Researcher: The target is the ribosomal silencing factor RsfS from Chloroflexota: MLTGIEISRYIANLALLKDADDIVVFDMRPVVSFTDYFVIMTAETTRQANAIADDIKSKLKQKDVKLYSKQGNFNGGWVVLDYSFIMIHIFGESQRKYYNLEGFWKESIEVLRIQ

The starting design is a 94-residue minibinder: MREKLFKETKEFIEESKKVLEERLKEAEEKGDEKNVQKTKVLLMEFEVYEGAHYDKVDEIEKSDDEEKNEKIAEEMKKRFEKVKEKLKEALAQN

Here is the predicted structure of the unmutated complex.
């Protein structure tokens, strides 16, 4: 059985292969959060964001990790893949800056960063 | 059965969003940068939960497969109880 952190690292590597930028994994368990891990990344275009999302969904399904829900769309600059214990955020640059999740570091654990 | 869960969750979502928005405003007015960031993330996570909830309601309403629908409803109930517990914990911290 893959752990949440192993799955989160796998997701980050899939995103890297699809040229996502500024990929970060946060362990949210030390803070009060509705999820255990955030996987956060930046995509430049709707086509890229959709390719990343589709690849993640397909590859995780092969490992028996099923998507609970998908929220948003990249036309709004933000897509969330909700796996319950992992939240995957695919941002456009503007929405990435708006949420400024780097400030969250001090209270969560940055597990991985790929720039 | 599921109607009660859906009604309770809808009411919880509506009230909880108001509380989180008020907390964010208060933190911003006080210049409490730590609680501003914490509350922004909680509100964002809560809005994701809201969307997921209504997606599952729609999925159940479009399906005649009662065995599948009951399994979905069980997952929804577990998520609802966890989110309630985590939100209560978050609000109690400040």
């Amino acid at each position: 059985m893959l752990t949440g952190i192993e799955i989160s690292r796998y997701i980050a590597n899939l995103a890297l292969l699809k040229d996502a930028d500024d990929i970060v994994v946060f362990d949210m368990r030390p803070v009060v959060s509705f999820t255990d891990y955030f996987v956060i990344m930046t995509a430049e275009t709707t086509r890229q964001a959709n390719a990343i999302a589709d690849d993640i969904k397909s590859k995780l399904k092969q490992k028996d990790v099923k998507l609970y829900s998908k929220q948003g769309n990249f036309n709004g600059g933000w897509v969330v893949l909700d796996y319950s214990f992992i939240m995957i955020h695919i941002f456009g640059e503007s929405q990435r800056k708006y949420y400024n999740l780097e400030g969250f570091w001090k209270e969560s654990i940055e597990v991985l960063r790929i720039q | 059965m599921r109607e009660k869960l859906f009604k309770e969750t809808k009411e919880f979502i509506e009230e909880s969003k108001k509380v989180l928005e008020e907390r964010l405003k208060e933190a911003e007015e006080k210049g409490d940068e730590k609680n501003v960031q914490k509350t922004k993330v909680l509100l964002m996570e809560f809005e994701v939960y809201e969307g997921a909830h209504y997606d599952k309601v729609d999925e159940i309403e479009k399906s005649d497969d009662e065995e599948k629908n009951e399994k979905i409803a069980e997952e929804m109930k577990k998520r609802f109880e966890k989110v309630k517990e985590k939100l209560k914990e978050a609000l109690a911290q400040n």

Where does it sit?

Modeller: The structures, and all verdicts on whether binding rises, falls or holds, are computed rather than measured. Binder helix 2 runs from the target's Leu101 and Phe104, across strands bearing Phe38, Trp78 and Val80, to Tyr68, Ser69 and Gln71. Helix 3 covers the target's Val32 and Phe34 loop and reaches Tyr68 and Asp82.

Researcher: Characterise the effect of the first trial, A52L/D55Y, on binding.

Modeller: Very unfavourable: predicted binding suffers badly. Binder Ala52 rests against target Tyr68, and binder Asp55 hydrogen-bonds to target Ser69 and Gln71. With both enlarged, no reliable complex emerges. Crowding is plausible, though neither change is isolated.

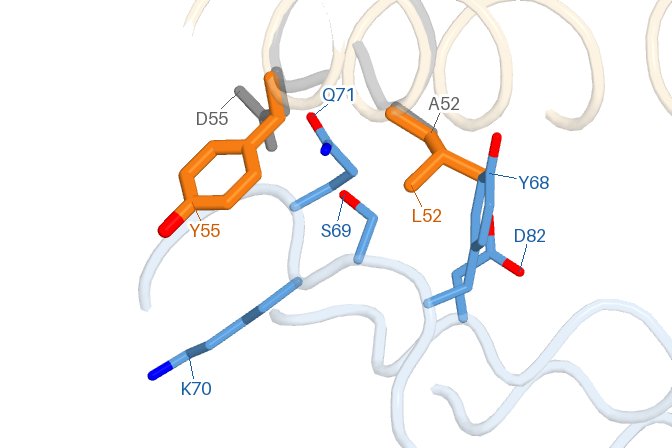
A52L/D55Y laid onto the earlier pose near target Tyr68, Ser69 and Gln71, with old side chains gray, new ones orange and target residues blue. Only one of the repeated predictions is pictured each time, with dashes for its possible hydrogen bonds; the text goes by what most predictions agree on, which may be fewer bonds.

Researcher: Is the E45V variant a stronger binder?

Modeller: No, it is predicted to be weaker. Binder Glu45 hydrogen-bonds to target Ser33 and the Phe34 backbone. Valine touches target Phe34, Phe38 and Met87 but cannot form those bonds, which probably anchor the loop.

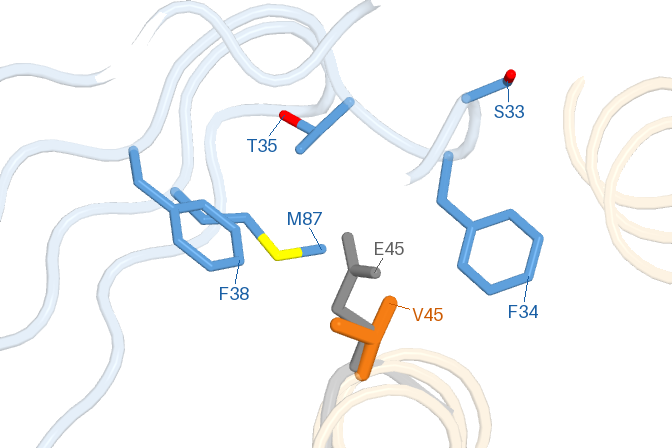
E45V beside target Ser33, Phe34, Phe38 and Met87.

Researcher: Good or bad for binding: V41F?

Modeller: Good, by the prediction. Binder Val41 touches target Leu101 and Phe104, while phenylalanine reaches Met28, Phe38, Phe104 and Trp105. Filling this hydrophobic pocket seems to outweigh the loss of binder Gln37's hydrogen bonds to the target backbone. This becomes the running best.

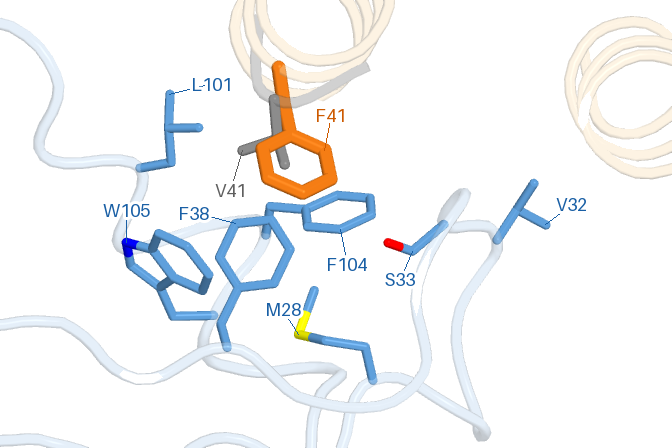
V41F among target Met28, Phe38, Phe104 and Trp105.

Researcher: Characterise the effect of F46L on that design.

Modeller: Neutral: predicted binding is essentially unaltered. Either side chain lies against target Phe34, so a ring appears unnecessary here. The change is not kept.

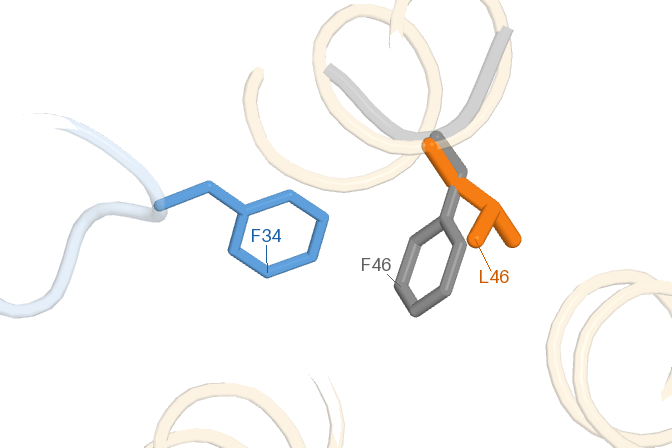
F46L next to target Phe34.

Researcher: Is Q37Y/E45L a stronger binder?

Modeller: No, it is modelled as far weaker. Binder residue 37, previously without a steady partner, now meets target Tyr98, Tyr99, Asn100 and Phe104. But leucine, like valine earlier, gives up binder Glu45's bonds to the target loop. That likely contributes, although the tyrosine may also cost something.

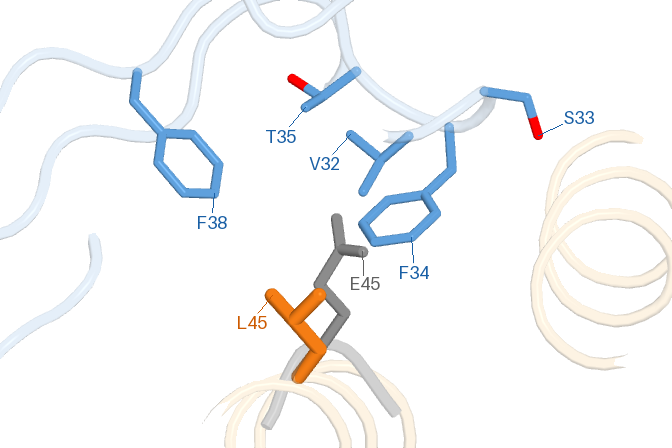
E45L beside target Ser33, Phe34 and Phe38.

Researcher: Good or bad: E75I/K82Y?

Modeller: Neither, in the prediction. On helix 3, isoleucine turns a glancing contact with target Tyr68 into packing, while tyrosine trades binder Lys82's salt bridge with target Asp36 for contact with Phe34. Neither is carried forward.

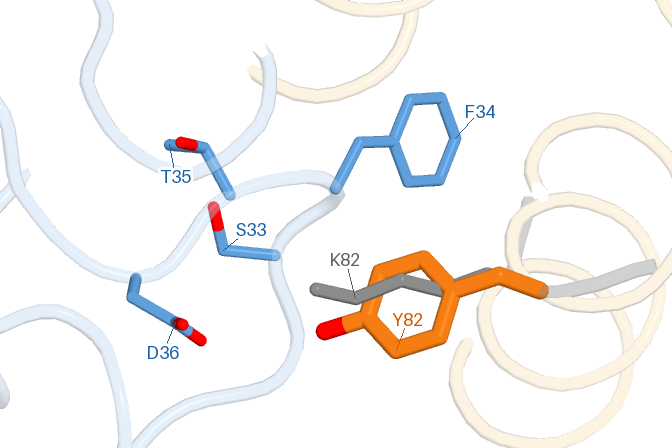
K82Y near target Phe34 and Asp36.

Researcher: What is the effect of L42F/A52S?

Modeller: Favourable: predicted binding improves. Binder residue 42 shifts its contact from target Phe34 to Val32. Binder Ser52 keeps alanine's contact with target Tyr68 and adds a hydrogen bond to Asp82, supplying polarity with little bulk. The credit cannot be divided, and both join the running best.

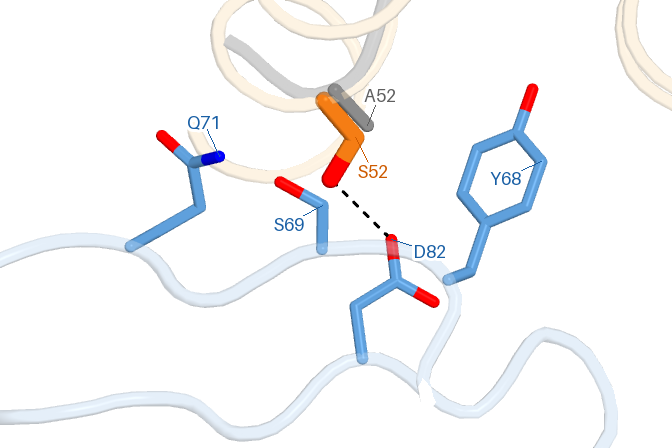
A52S near target Tyr68 and Asp82.

Researcher: Does F46L/D55N bind more strongly?

Modeller: Yes, it is predicted to. Binder Leu46 stays on target Phe34. Binder Asn55 keeps aspartate's bond to target Ser69 and swaps Gln71 for the Lys70 backbone; unlike a carboxylate, an amide can donate hydrogen bonds. Target Gln71 also bonds to the binder backbone at Val48 instead of Gly51. F46L was neutral earlier, which points to D55N without isolating it. Both are kept.

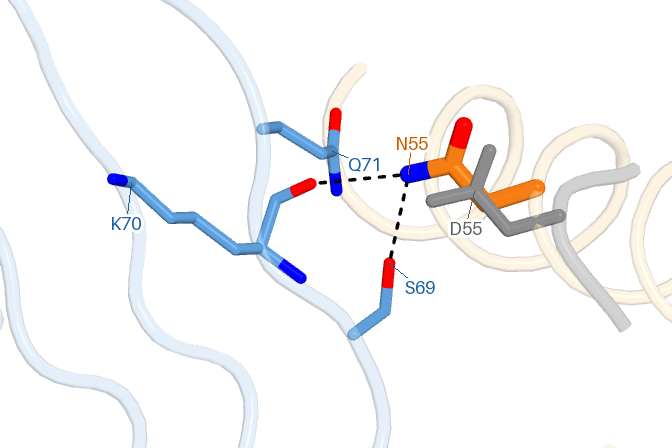
D55N beside target Ser69, Lys70 and Gln71.

Researcher: Good or bad for binding: F41T/Y49F?

Modeller: Bad, as modelled. Binder Phe41 contacts target Met28, Ser33, Phe38 and Trp105, whereas threonine reaches only Leu101 and Trp105. Binder residue 49 also loosens its contact with target Phe34. An underfilled pocket is the likelier cause, given the earlier gain from V41F.

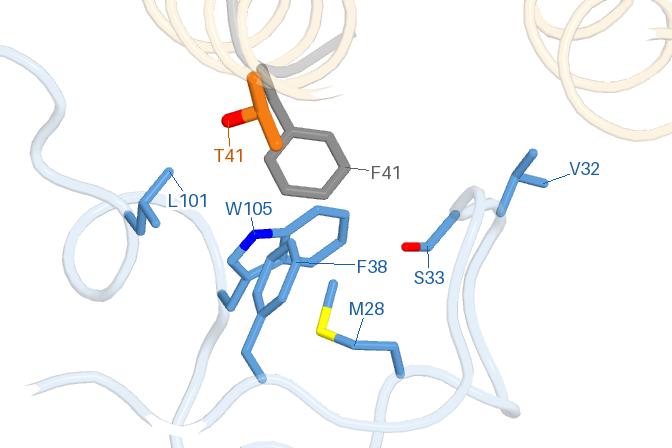
F41T among target Met28, Phe38, Leu101 and Trp105.

Researcher: Characterise the effect of E47D/L87F.

Modeller: Unfavourable: predicted binding suffers. Binder Glu47 lies against target Trp78, but the shorter aspartate only grazes Gln71. Binder residue 87 touches target Phe34 either way. Lost reach may matter, though the added ring could share the blame.

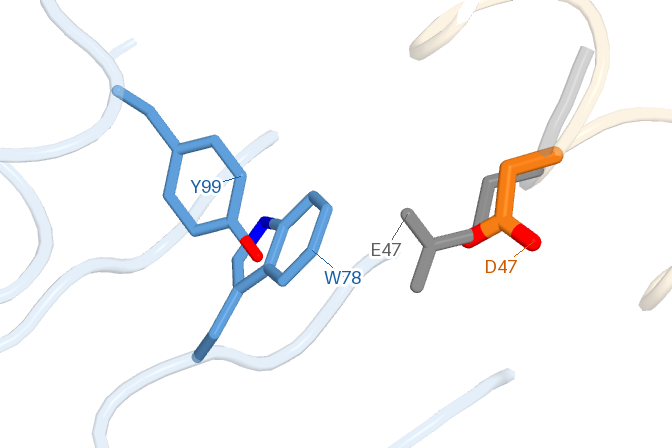
E47D near target Trp78 and Tyr99.

Researcher: Is Q37N/F41V stronger?

Modeller: No, weaker in the prediction. Binder residue 37 still touches target Phe104, but valine retains only Trp105 of binder Phe41's partners. This again suggests that the pocket favours a larger side chain.

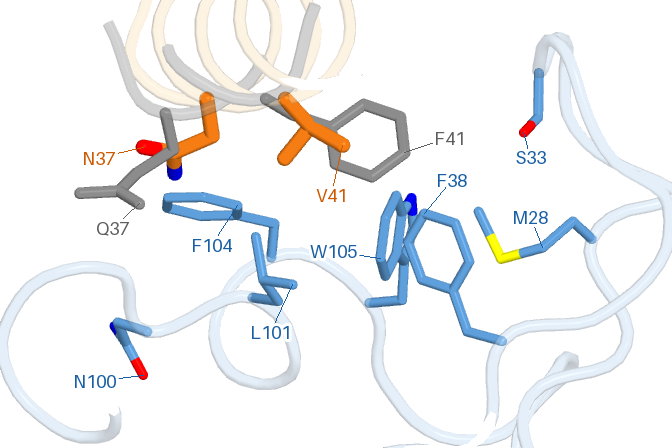
Q37N/F41V near target Met28, Phe38, Phe104 and Trp105.

Researcher: Good or bad: K34G/K82R?

Modeller: Neither, as computed. Glycine loses binder Lys34's contact with target Phe104. Arginine keeps binder Lys82's salt bridge to target Asp36, adding contact with Thr35 and a bond to the Phe34 backbone. The effects may be small or may cancel, and the running best stands.

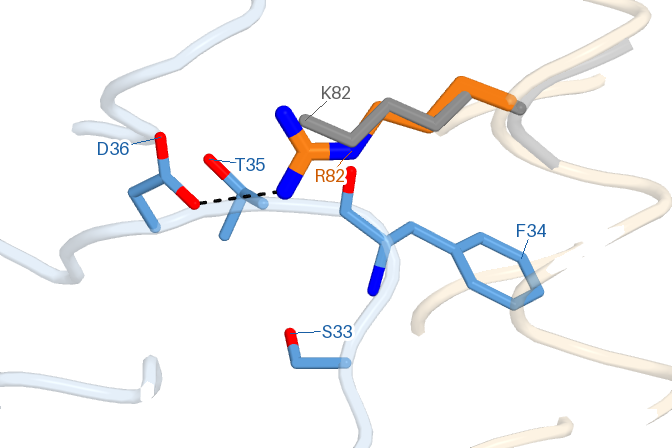
K82R beside target Phe34, Thr35 and Asp36.

Researcher: How does S52L affect binding?

Modeller: Very unfavourably, according to the prediction. Binder Ser52 now touches target Tyr68 and hydrogen-bonds to both Gln71 and Asp82. Leucine presses on target Ser69, Gln71 and Asp82 without bonding, and binder Val48 loses its backbone bond. Since alanine was tolerated, bulk in a tight polar spot is the probable trouble.

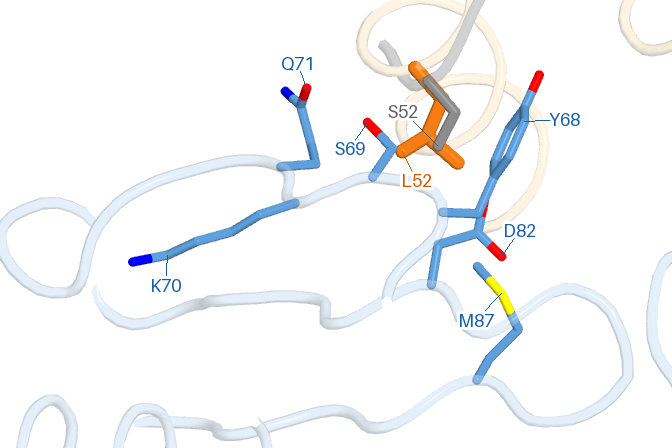
S52L among target Tyr68, Ser69, Gln71 and Asp82.

Researcher: Is K38R/Y49F a stronger binder?

Modeller: No, it is expected to bind about as well, so it is not kept. Arginine touches target Phe104 as binder Lys38 does, and binder residue 49 again eases off target Phe34. That tolerance supports F41T as the costly half of the earlier pair.

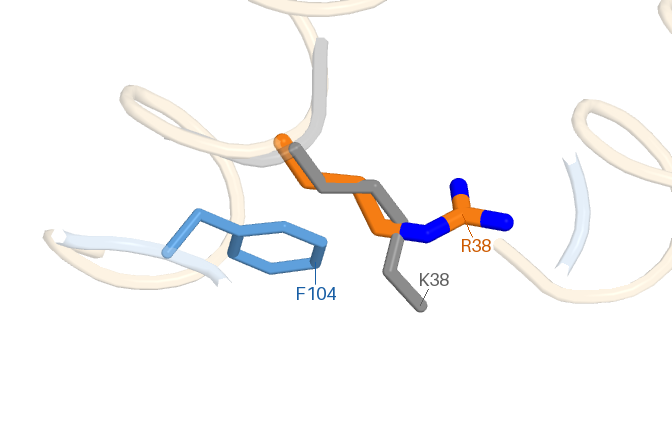
K38R next to target Phe104.

Researcher: Good or bad for binding: K38Q?

Modeller: Neither, by the prediction. Glutamine gives up binder Lys38's contact with target Phe104 and only brushes Trp105. Neither that contact nor the charge seems essential, and lysine stays.

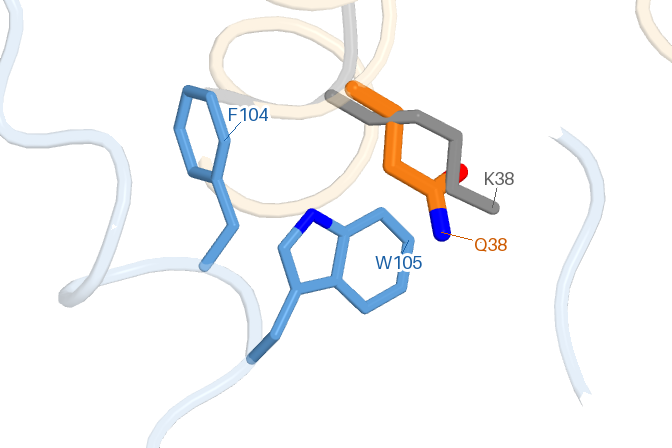
K38Q near target Phe104 and Trp105.

Researcher: Characterise the effect of S52W.

Modeller: Strongly unfavourable: predicted binding falls steeply, with no dependable pose. Tryptophan presumably cannot fit where binder Ser52 nestles among target Tyr68, Gln71 and Asp82.

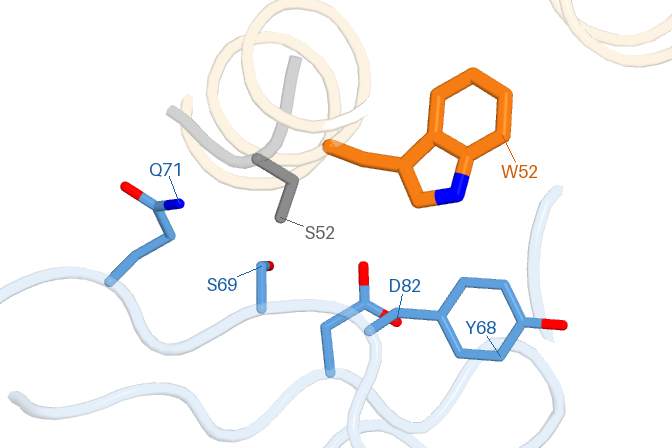
S52W near target Tyr68, Gln71 and Asp82.

Researcher: Is F41Y/G51D stronger?

Modeller: No, it is predicted to be far weaker, and no trustworthy placement is found. Tyrosine could bury a hydroxyl in binder Phe41's hydrophobic pocket, while aspartate adds bulk and charge where binder Gly51 skims target Gln71. Either could be responsible.

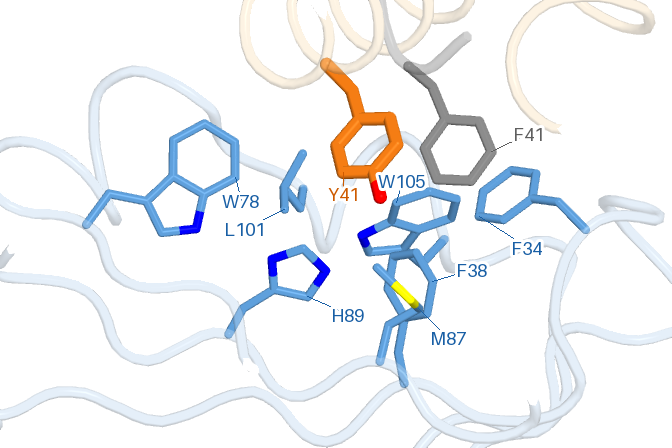
F41Y near target Phe38, Leu101 and Trp105.

Researcher: Good or bad: S52Y?

Modeller: Very bad, as modelled. Tyrosine still touches target Tyr68, but the bonds to Gln71 and Asp82 vanish, as do binder Val48's backbone bond and binder Glu47's contact with target Trp78. A hydroxyl apparently cannot make up for excess size.

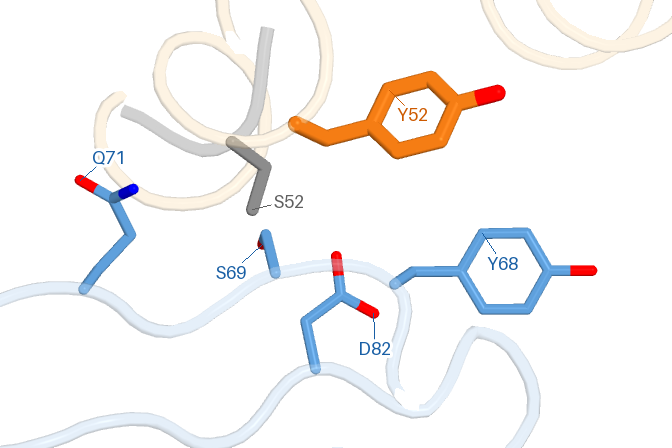
S52Y among target Tyr68, Gln71 and Asp82.

Researcher: What is the effect of K38R/E47K?

Modeller: Neutral: predicted binding barely moves, and neither change is kept. Binder residue 38 stays on target Phe104, and lysine lies against target Trp78 as binder Glu47 does. Alongside the aspartate result, this suggests that length matters more than charge at position 47.

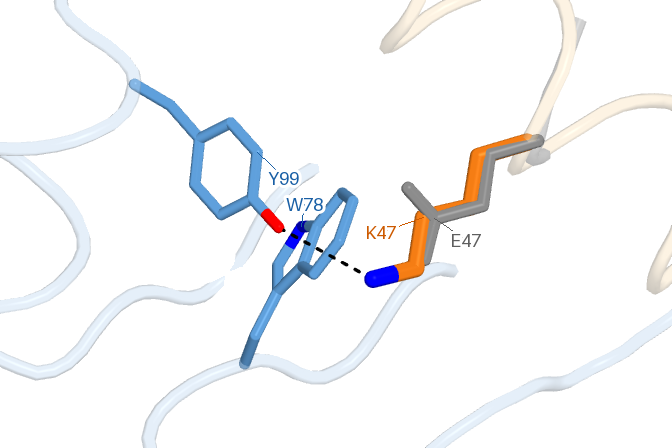
E47K near target Trp78 and Tyr99.

Researcher: Which design is best overall?

Modeller: The one carrying V41F/L42F/F46L/A52S/D55N, which has a confidently modelled interface and is predicted to bind far better than the start.

Its sequence is: MREKLFKETKEFIEESKKVLEERLKEAEEKGDEKNVQKTKFFLMELEVYEGSHYNKVDEIEKSDDEEKNEKIAEEMKKRFEKVKEKLKEALAQN

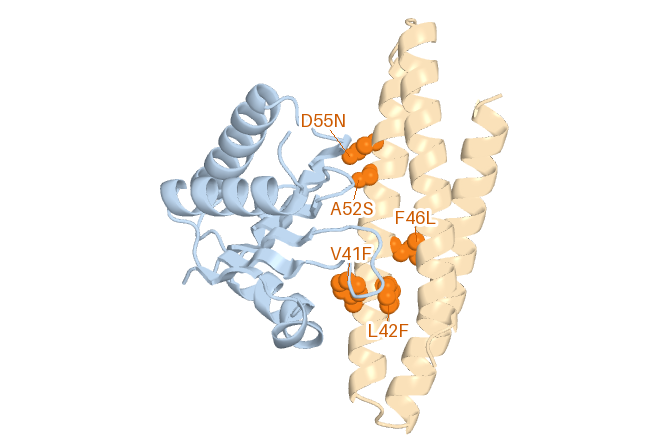
The final complex, with the target pale blue, the binder pale orange and side chains that differ from the start as orange spheres.

Researcher: What does this target want from a binder?

Modeller: The predictions favour a binder anchored through helix 2. They prefer phenylalanine at binder position 41, against target Met28, Phe38 and Trp105, and glutamate at 45, bonded to the Ser33 and Phe34 loop. Position 52 suits a small residue, with serine bonding to target Gln71 and Asp82. Asparagine at 55 and phenylalanine at 42 are also favoured, though each arrived in a pair.

Binder Met44 and Val48 cover the target's strands around Trp78, and Leu46, Val83 and Leu87 surround target Phe34. A long side chain seems useful at binder position 47, while 34, 38, 75 and 82 look more forgiving.

The predictions argue against shrinking binder residue 41, replacing Glu45 with a hydrophobic residue and, most clearly, putting anything bulky at 52.